Editing an antibody Fv against a Bifidobacterium DivIVA domain protein

The target was a DivIVA domain-containing protein from Bifidobacterium bifidum.

Target sequence: MMTDMITSIQLDETPLRQSPQTKPGDRYRQQDVDTLLRLASFSLDHPNEKLALTAREIRTWGIPTTIYGYDKDEIDDLLDRIATTLEQLQSNGEETEAGR

Starting Fv, with heavy (HC) and light (LC) chains each numbered sequentially: VH: EVKLHQSGAELVNPGASVKISCKAPGYTFTDYLMEWVKQRPGHGLEWIGEIFIKSGLTNYNEKFKDKATFTADTSSNTAYMQLSSLTSDDSAVYYCAKGFIQYWGQGTTVTVSS VL: DIELTQSPSSMYASLGERVTITCKASQDINKYLNWFQQKPGKSPKTLIYHADNLMDGVPSRFSGSGSGQDYSLIISSLEFEDMGIYYCLQYLIVPLTFGGGTKLELK

A model of the two together, with the target as the first chain:
């Protein structure tokens, strides 16, 4: 469980490289990924603020594919880690309030 | 209370550099990104870029990529922007802004003389 | 780059009037839009973030609405202190971009 968690620093330091597609739909557009990841980085530090993304929003974001871009499988794995982390941080906030 | 305090006005020669500071007390400095914005009469507002203080990750507007450099000092809760190779087009008011531009500094006027 | 078109560019209004200022984005920005106010010689003050969330300390006569490409700032009953220039800003797509402003003057 802790090995599936990610911090904002780990996200921001994650090396991402563009490359040509090897089959249709296996590359995501850089701009759209970068947009989502900068919002996710904020959310990992502020999981209970109104601007924070939810796991549902990340999982349904809808990222256009392209012929030259980020590897889809790598981004999907990264987004899964982010979504799982946000679920945990947002549940802990609710649990902490209730457990008082 | 978030109060961003920027360094004072600068009068500088063409070709020089200037470093603008933005002191950010009143919140956990490393938890928020800092944005930088340029305002000139007749040219509106322009986004220069941003820095995620905790990681040091920066994103620059392509227009300013060779002009501006962002740094931060977490021990003094201060963000910096250095502007290099100044020309008259760089004469403007420069703002720091916390988060996704939620709180603004008071602005720093830079005047590039001839 | 995302273009933000504000309307009107300037207007006169009377105390107590309902004022509506619009901002149209050149593409869908999914409510990643702020509204801020700037008075002459002063720094900007953010009023609304994420299209419809009021910043702390901002009077409740201010509200925001919209989605997709079309956004509005509403002042339900204009006060003297509301004079100034109002801007929209989008922060979904880098580079962040600003509207051209709407100057609000007392009639």
């Amino acid at each position: 469980m802790m090995t599936d968690m990610i911090t904002s620093i780990q996200l921001d330091e994650t090396p991402l490289r563009q490359s040509p597609q090897t089959k249709p739909g296996d590359r995501y557009r850089q701009q759209d990924v970068d947009t989502l990841l900068r919002l996710a980085s904020f959310s990992l530090d502020h999981p209970n603020e109104k601007l924070a993304l939810t796991a549902r929003e990340i999982r349904t974001w809808g990222i256009p594919t392209t012929i030259y871009g980020y590897d889809k499988d790598e981004i999907d794995d990264l987004l899964d880690r982010i979504a799982t982390t946000l679920e945990q941080l947002q549940s802990n906030g609710e649990e902490t309030e209730a457990g008082r | 209370e978030v109060k961003l305090h920027q360094s004072g006005a600068e009068l500088v020669n063409p070709g020089a550099s200037v470093k603008i500071s933005c002191k950010a007390p009143g919140y956990t400095f490393t938890d928020y990104l800092m944005e930088w914005v340029k305002q000139r009469p007749g040219h509106g507002l322009e986004w220069i870029g941003e820095i995620f203080i905790k990681s040091g990750l920066t994103n620059y507007n392509e227009k300013f990529k060779d002009k501006a450099t962002f740094t931060a000092d977490t021990s003094s809760n201060t963000a910096y922007m250095q502007l290099s190779s100044l020309t008259s087009d760089d004469s403007a008011v420069y703002y720091c802004a916390k988060g996704f531009i939620q709180y603004w500094g008071q602005g720093t006027t830079v005047t590039v003389s001839s | 780059d995302i273009e933000l078109t504000q309307s009107p560019s300037s207007m006169y209004a009377s105390l107590g009037e309902r004022v509506t200022i619009t901002c149209k984005a050149s593409q869908d920005i999914n409510k990643y839009l702020n509204w801020f106010q700037q008075k002459p010689g002063k720094s900007p003050k953010t009023l609304i973030y994420h299209a419809d969330n009021l910043m702390d300390g901002v009077p409740s006569r201010f509200s925001g609405s919209g989605s997709g490409q079309d956004y509005s700032l509403i002042i339900s009953s204009l006060e003297f202190e509301d004079m100034g220039i109002y801007y929209c800003l989008q922060y979904l797509i880098v580079p962040l971009t600003f509207g051209g402003g709407t100057k609000l003057e007392l009639k």

All structures and effects on binding were computed predictions rather than measurements.

Trial 1 changed HC tyrosine 32 to methionine in CDR-H1. The tyrosine lay against target Phe42 and His46 and hydrogen bonded to Glu49. Predicted binding dropped sharply relative to the starting design, which remained the current lead. The variant could not be placed reliably, possibly because methionine offered neither a flat ring for the aromatic neighbours nor a hydroxyl for the carboxylate.

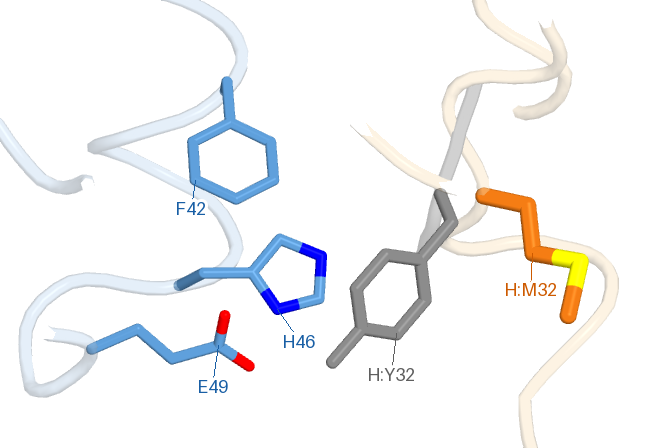
HC tyrosine 32 (gray) to methionine (orange), with target Phe42, His46 and Glu49 in blue. Here and below, any dashes link polar atoms that lie close in one sampled model; the text follows the consensus of the predictions, so the two can differ.

Trial 2 changed HC leucine 57 to glutamine, at a CDR-H2 position resting on target Asp12. The variant was predicted to bind far less avidly than the current lead. No dependable binding mode emerged, and the old contact did not explain why a polar amide fared so poorly beside an aspartate.

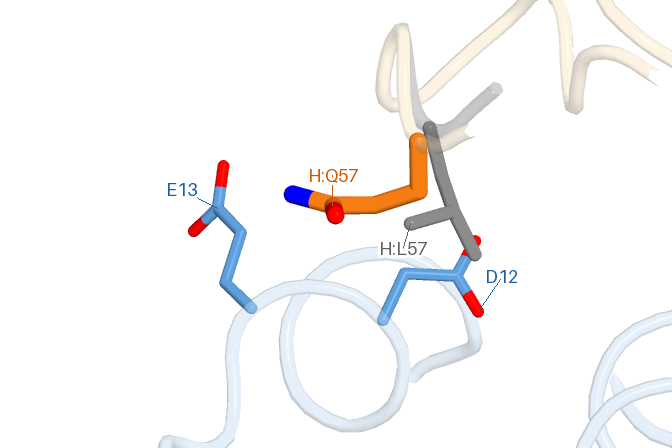
HC leucine 57 to glutamine, with target Asp12 and Glu13.

Trial 3 took HC phenylalanine 52 to threonine in CDR-H2, where the ring covered Arg38 and Ser41 on a target helix. The edit severely compromised modelled affinity. The variant's placement was uncertain, but a short, branched side chain probably could not fill the space the ring had occupied.

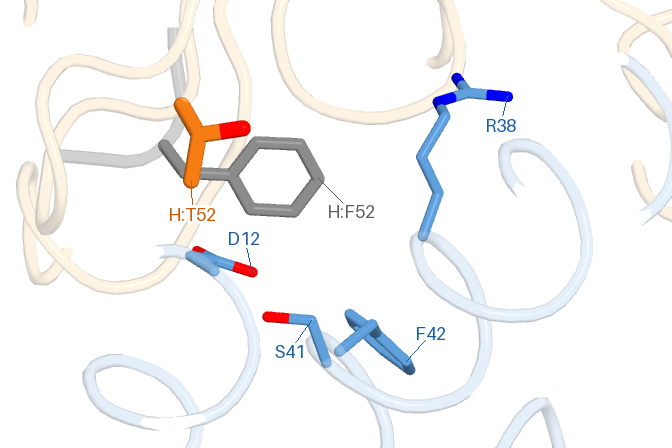
HC phenylalanine 52 to threonine, with target Asp12, Arg38, Ser41 and Phe42.

Trial 4 changed HC serine 55 to tryptophan. This CDR-H2 serine sat against target Ile9 and Asp12 and hydrogen bonded to the latter. Computed binding fell steeply. There was no trustworthy complex to inspect, though the indole likely crowded the target helix while removing a useful hydroxyl.

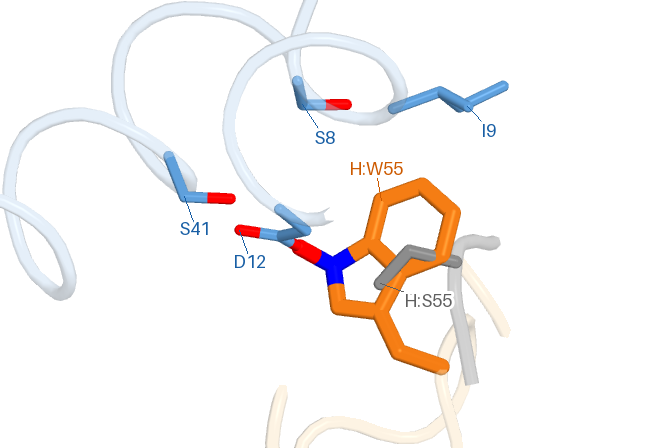
HC serine 55 to tryptophan, with target Ser8, Ile9, Asp12 and Ser41.

Trial 5 changed HC aspartate 31 to asparagine in CDR-H1, where the residue's backbone hydrogen bonded to target His46. The variant was expected to bind much more weakly than the current lead. It found no convincing orientation. Asparagine could in principle make the same backbone bond, so that contact left the loss unexplained.

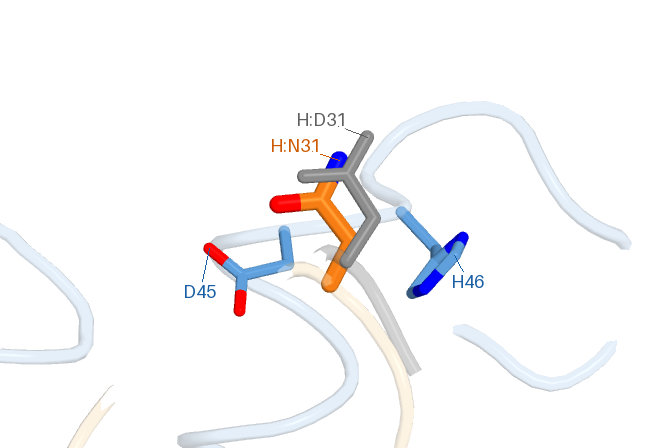
HC aspartate 31 to asparagine, with target Asp45 and His46.

Trial 6 took LC asparagine 30 to arginine in CDR-L1. The asparagine only grazed Trp61 in a target loop. Predicted affinity improved, and the edit was carried forward. LC Arg30 lay against target Trp61 and hydrogen bonded to its backbone, suggesting that the longer side chain reached a partner the asparagine had hardly used. Elsewhere, LC Asn53 met target Lys50, while HC Phe52 lost touch with target Ser41.

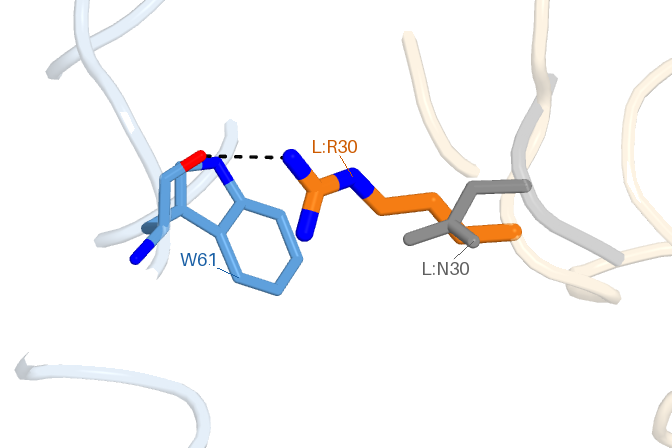
LC asparagine 30 to arginine, with target Trp61.

Trial 7 changed HC serine 55 to lysine. In the current lead, the serine still touched and hydrogen bonded to target Asp12. Modelled binding dropped heavily, and the variant could not be positioned with confidence. A complementary charge was evidently not enough. Together with the tryptophan result, this suggested a tight spot suited to a small hydrogen bond donor.

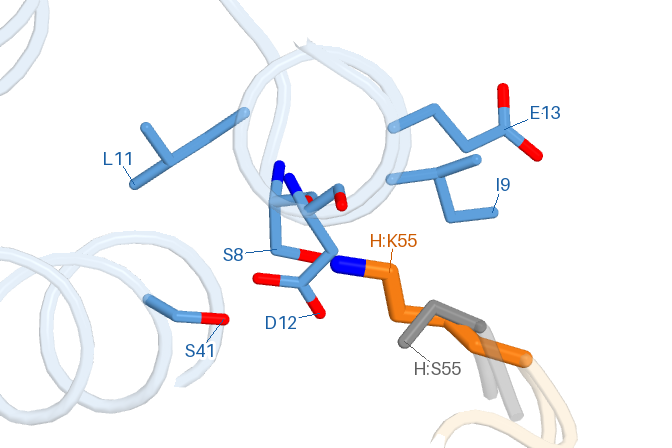
HC serine 55 to lysine, laid onto the earlier design's pose, with nearby target residues including Ile9, Asp12 and Glu13.

Trial 8 changed HC glutamine 102 to leucine in CDR-H3, where the glutamine just brushed target Leu51. The variant was predicted to bind less avidly than the current lead. The leucine's contact was equally marginal, so the extra hydrophobicity apparently bought nothing. HC Phe52 regained target Ser41, but LC Tyr32 and Asn53 came away from target Leu51 and Lys50, respectively, which may have cost more.

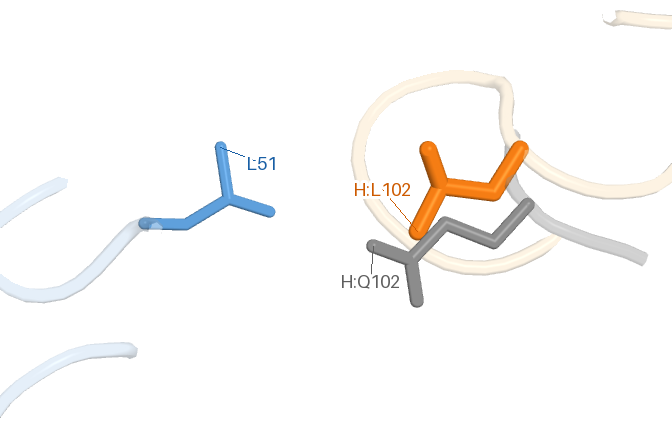
HC glutamine 102 to leucine, with target Leu51.

Trial 9 took HC phenylalanine 100 to tryptophan. This CDR-H3 ring nestled against target Leu39 and Phe42. The edit badly compromised computed affinity. Tryptophan kept those neighbours and also reached target Leu51, so the contacts alone did not account for the result. Perhaps the larger ring, with its polar NH, fitted this hydrophobic patch less comfortably.

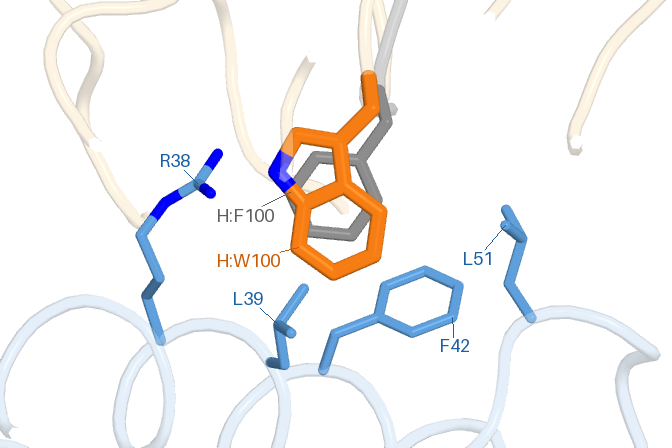
HC phenylalanine 100 to tryptophan, with target Arg38, Leu39, Phe42 and Leu51.

Trial 10 changed HC tyrosine 32 to glycine, at the position engaging target Phe42, His46 and Glu49. Predicted binding plunged. The glycine made only a backbone hydrogen bond to target Asp45, the Fv shifted, and LC Tyr32 and Asn53 lost target Leu51 and Lys50. As with methionine, the likely cause was the missing phenol ring, which may also have steadied the Fv's orientation.

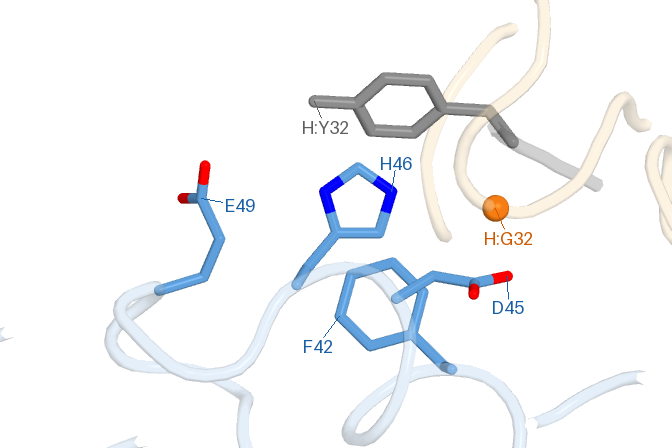
HC tyrosine 32 to glycine, with target Phe42, Asp45, His46 and Glu49.

Trial 11 changed HC aspartate 31 to tyrosine. The aspartate still had its backbone bond to target His46. The variant was expected to bind less tightly than the current lead. The new ring lay on target Phe42 and His46 and hydrogen bonded to Glu49, but HC Tyr32 gave up target Phe42 and Glu49, and LC Tyr32 left target Leu51. The edit seemed to take over its neighbour's interactions more than add to them.

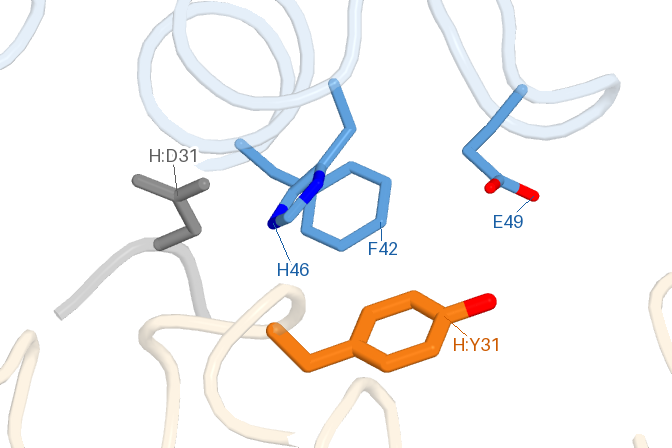
HC aspartate 31 to tyrosine, the old binder laid onto the new pose, with target Phe42, His46 and Glu49.

Trial 12 took LC isoleucine 93 to valine in CDR-L3. In the current lead, the isoleucine made only glancing contact with target Thr35. Modelled affinity improved, and the edit was kept alongside LC Arg30. Valine skimmed target Gln31 and Thr35, which offered no clear explanation, although losing a carbon may have let the loop settle more easily beside the helix.

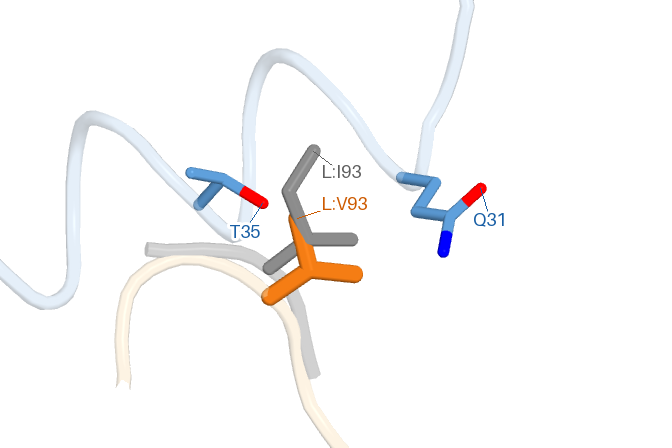
LC isoleucine 93 to valine, with target Gln31 and Thr35.

Trial 13 changed HC phenylalanine 52 to leucine. At this stage the ring contacted both Arg38 and Ser41 of the target. Computed binding dropped sharply. Leucine scarcely reached target Asp12 and Ser41 and no longer covered Arg38, while HC Asp31 ended up near the like-charged target Asp45. With threonine also faring poorly, the position appeared to need a broad aromatic face against the arginine.

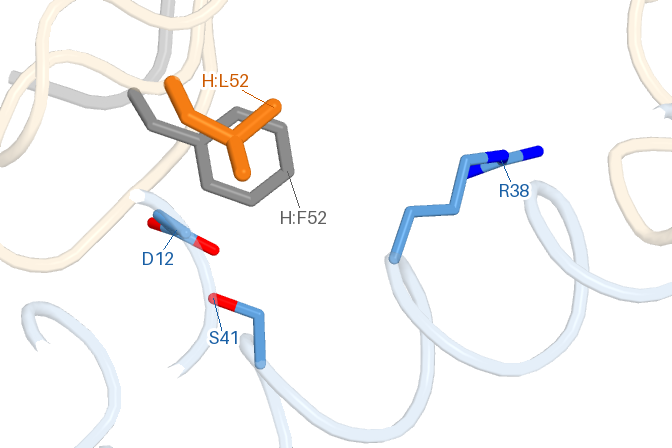
HC phenylalanine 52 to leucine, with target Asp12, Arg38 and Ser41.

Trial 14 changed LC leucine 96 to phenylalanine in CDR-L3, where the leucine lightly touched target Arg38. The variant was predicted to bind far less avidly than the current lead. No reliable arrangement was found. The ring may have crowded the arginine's site or disturbed the pairing of HC and LC.

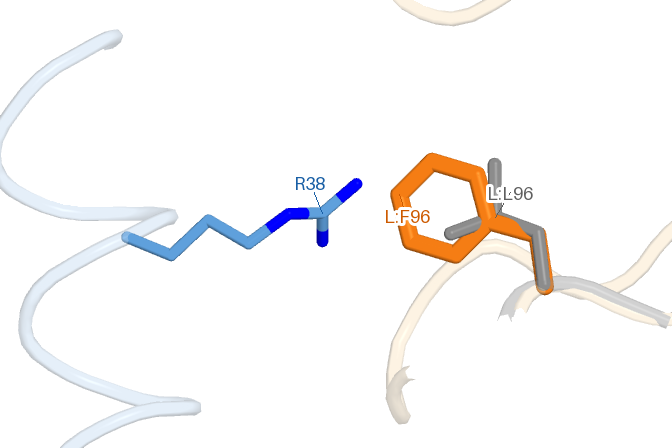
LC leucine 96 to phenylalanine, laid onto the earlier design's pose, with target Arg38.

Trial 15 took HC leucine 57 to lysine, with the leucine still resting on target Asp12. Predicted affinity improved, and this edit joined LC Arg30 and Val93 in the current lead. Lysine lay against the same aspartate, though no salt bridge was seen. It plausibly preserved leucine's aliphatic contact while adding a favorable positive charge, a combination glutamine could not offer.

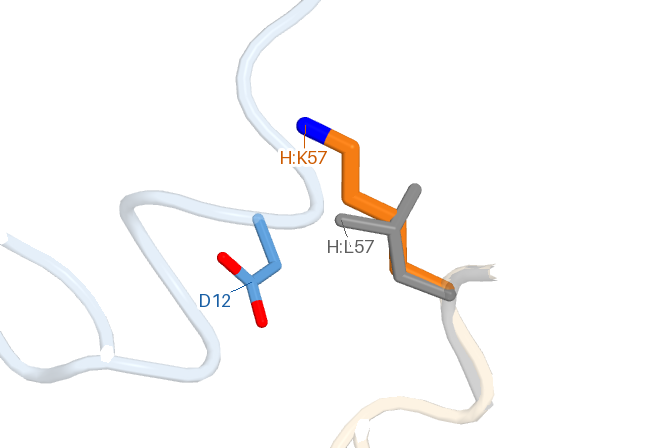
HC leucine 57 to lysine, with target Asp12.

Trial 16 changed HC glutamate 35 to aspartate in CDR-H1. The glutamate formed a salt bridge with target Arg38. Modelled binding stayed about level, and the edit was not kept. The shorter aspartate had no persistent target contact, and HC Tyr32 slipped off target Phe42. HC Glu50 may have been enough to satisfy the arginine, especially with position 35 still negative.

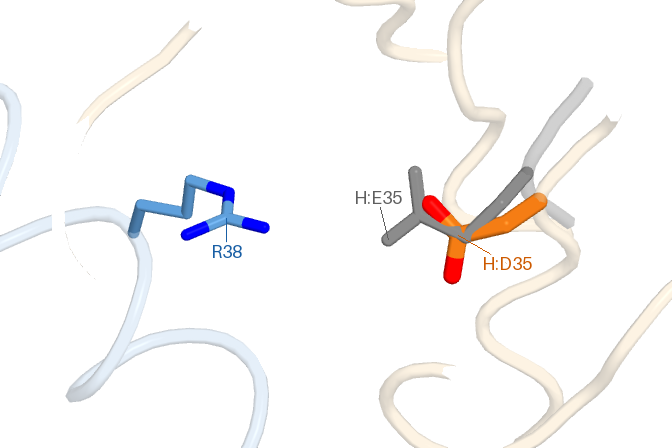
HC glutamate 35 to aspartate, with target Arg38.

Trial 17 changed LC valine 94 to aspartate, at a CDR-L3 position pressed against target Arg38. The variant was expected to bind much less avidly than the current lead. Its placement was unreliable. An acid beside an arginine can look attractive, but here it probably traded nonpolar packing for a poorly solvated charge in an already acidic site.

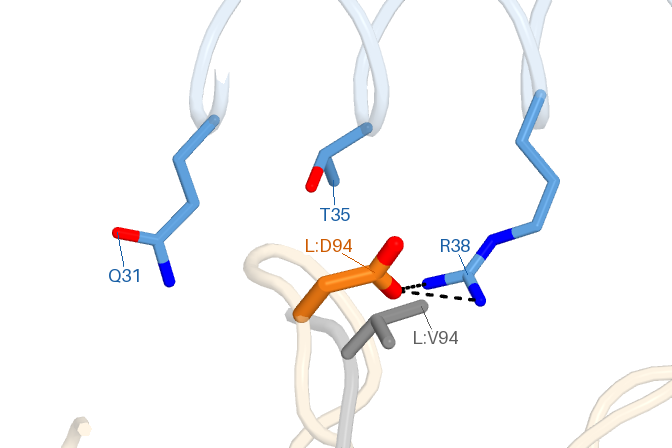
LC valine 94 to aspartate, with target Gln31, Thr35 and Arg38.

Trial 18 took LC leucine 92 to phenylalanine in CDR-L3, where the leucine contacted target Thr35 and Trp61. The edit severely compromised computed affinity. Phenylalanine retained those partners and added target Leu39, so the contacts did not reveal the cause. The rigid, bulkier ring may have strained the fit.

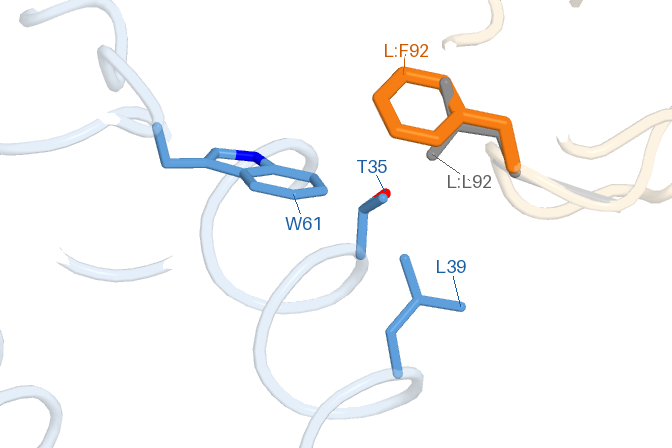
LC leucine 92 to phenylalanine, with target Thr35, Leu39 and Trp61.

The best design overall came from trial 15 and combined LC asparagine 30 to arginine, LC isoleucine 93 to valine and HC leucine 57 to lysine. It was predicted to bind far better than the starting Fv, with a confidently modelled interface.

Final sequence: VH: EVKLHQSGAELVNPGASVKISCKAPGYTFTDYLMEWVKQRPGHGLEWIGEIFIKSGKTNYNEKFKDKATFTADTSSNTAYMQLSSLTSDDSAVYYCAKGFIQYWGQGTTVTVSS VL: DIELTQSPSSMYASLGERVTITCKASQDIRKYLNWFQQKPGKSPKTLIYHADNLMDGVPSRFSGSGSGQDYSLIISSLEFEDMGIYYCLQYLVVPLTFGGGTKLELK

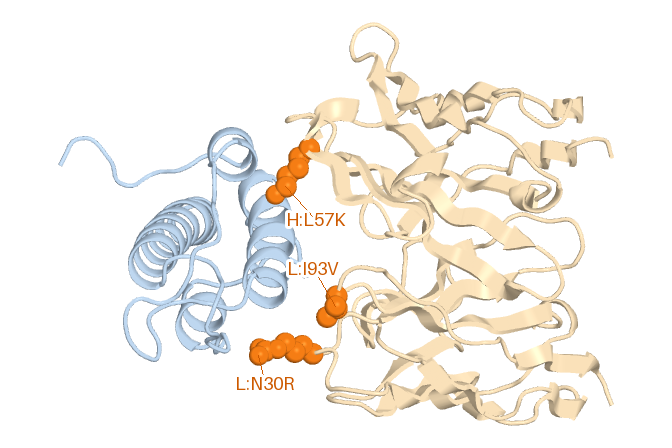
The whole final complex, with the target in pale blue, the binder in pale orange and the side chains that differ from the start as orange spheres.

Taken together, the predictions favored a binder that surrounded target Arg38 with acids at HC Glu50 and Glu35, an aromatic face at HC Phe52, a small nonpolar side chain at LC Val94 and the backbone of LC Tyr91. HC position 35 also tolerated aspartate. For the hydrophobic patch of target Leu39, Phe42 and Leu51, they favored HC Phe100, supported by LC Tyr32, His50 and Tyr91. HC Tyr32 supplied a ring for target Phe42 and His46 and a hydroxyl for Glu49, with aspartate preferred beside it at HC position 31.

Around target Asp12, the predictions favored a small serine at HC position 55 and a long, positive lysine at HC position 57, while HC Lys54 paired with target Asp45. Toward target Thr35 and Trp61, they favored a far-reaching hydrogen bond donor at LC Arg30 and modest aliphatic side chains at LC Leu92 and Val93.

They argued against removing the rings at HC positions 32 and 52, adding bulk at HC 55 and 100 or LC 92 and 96, and placing glutamine at HC 57, leucine at HC 102 or aspartate at LC 94. The predicted gains came from lightly engaged positions, and touching more of the target was not by itself a sign of a better fit.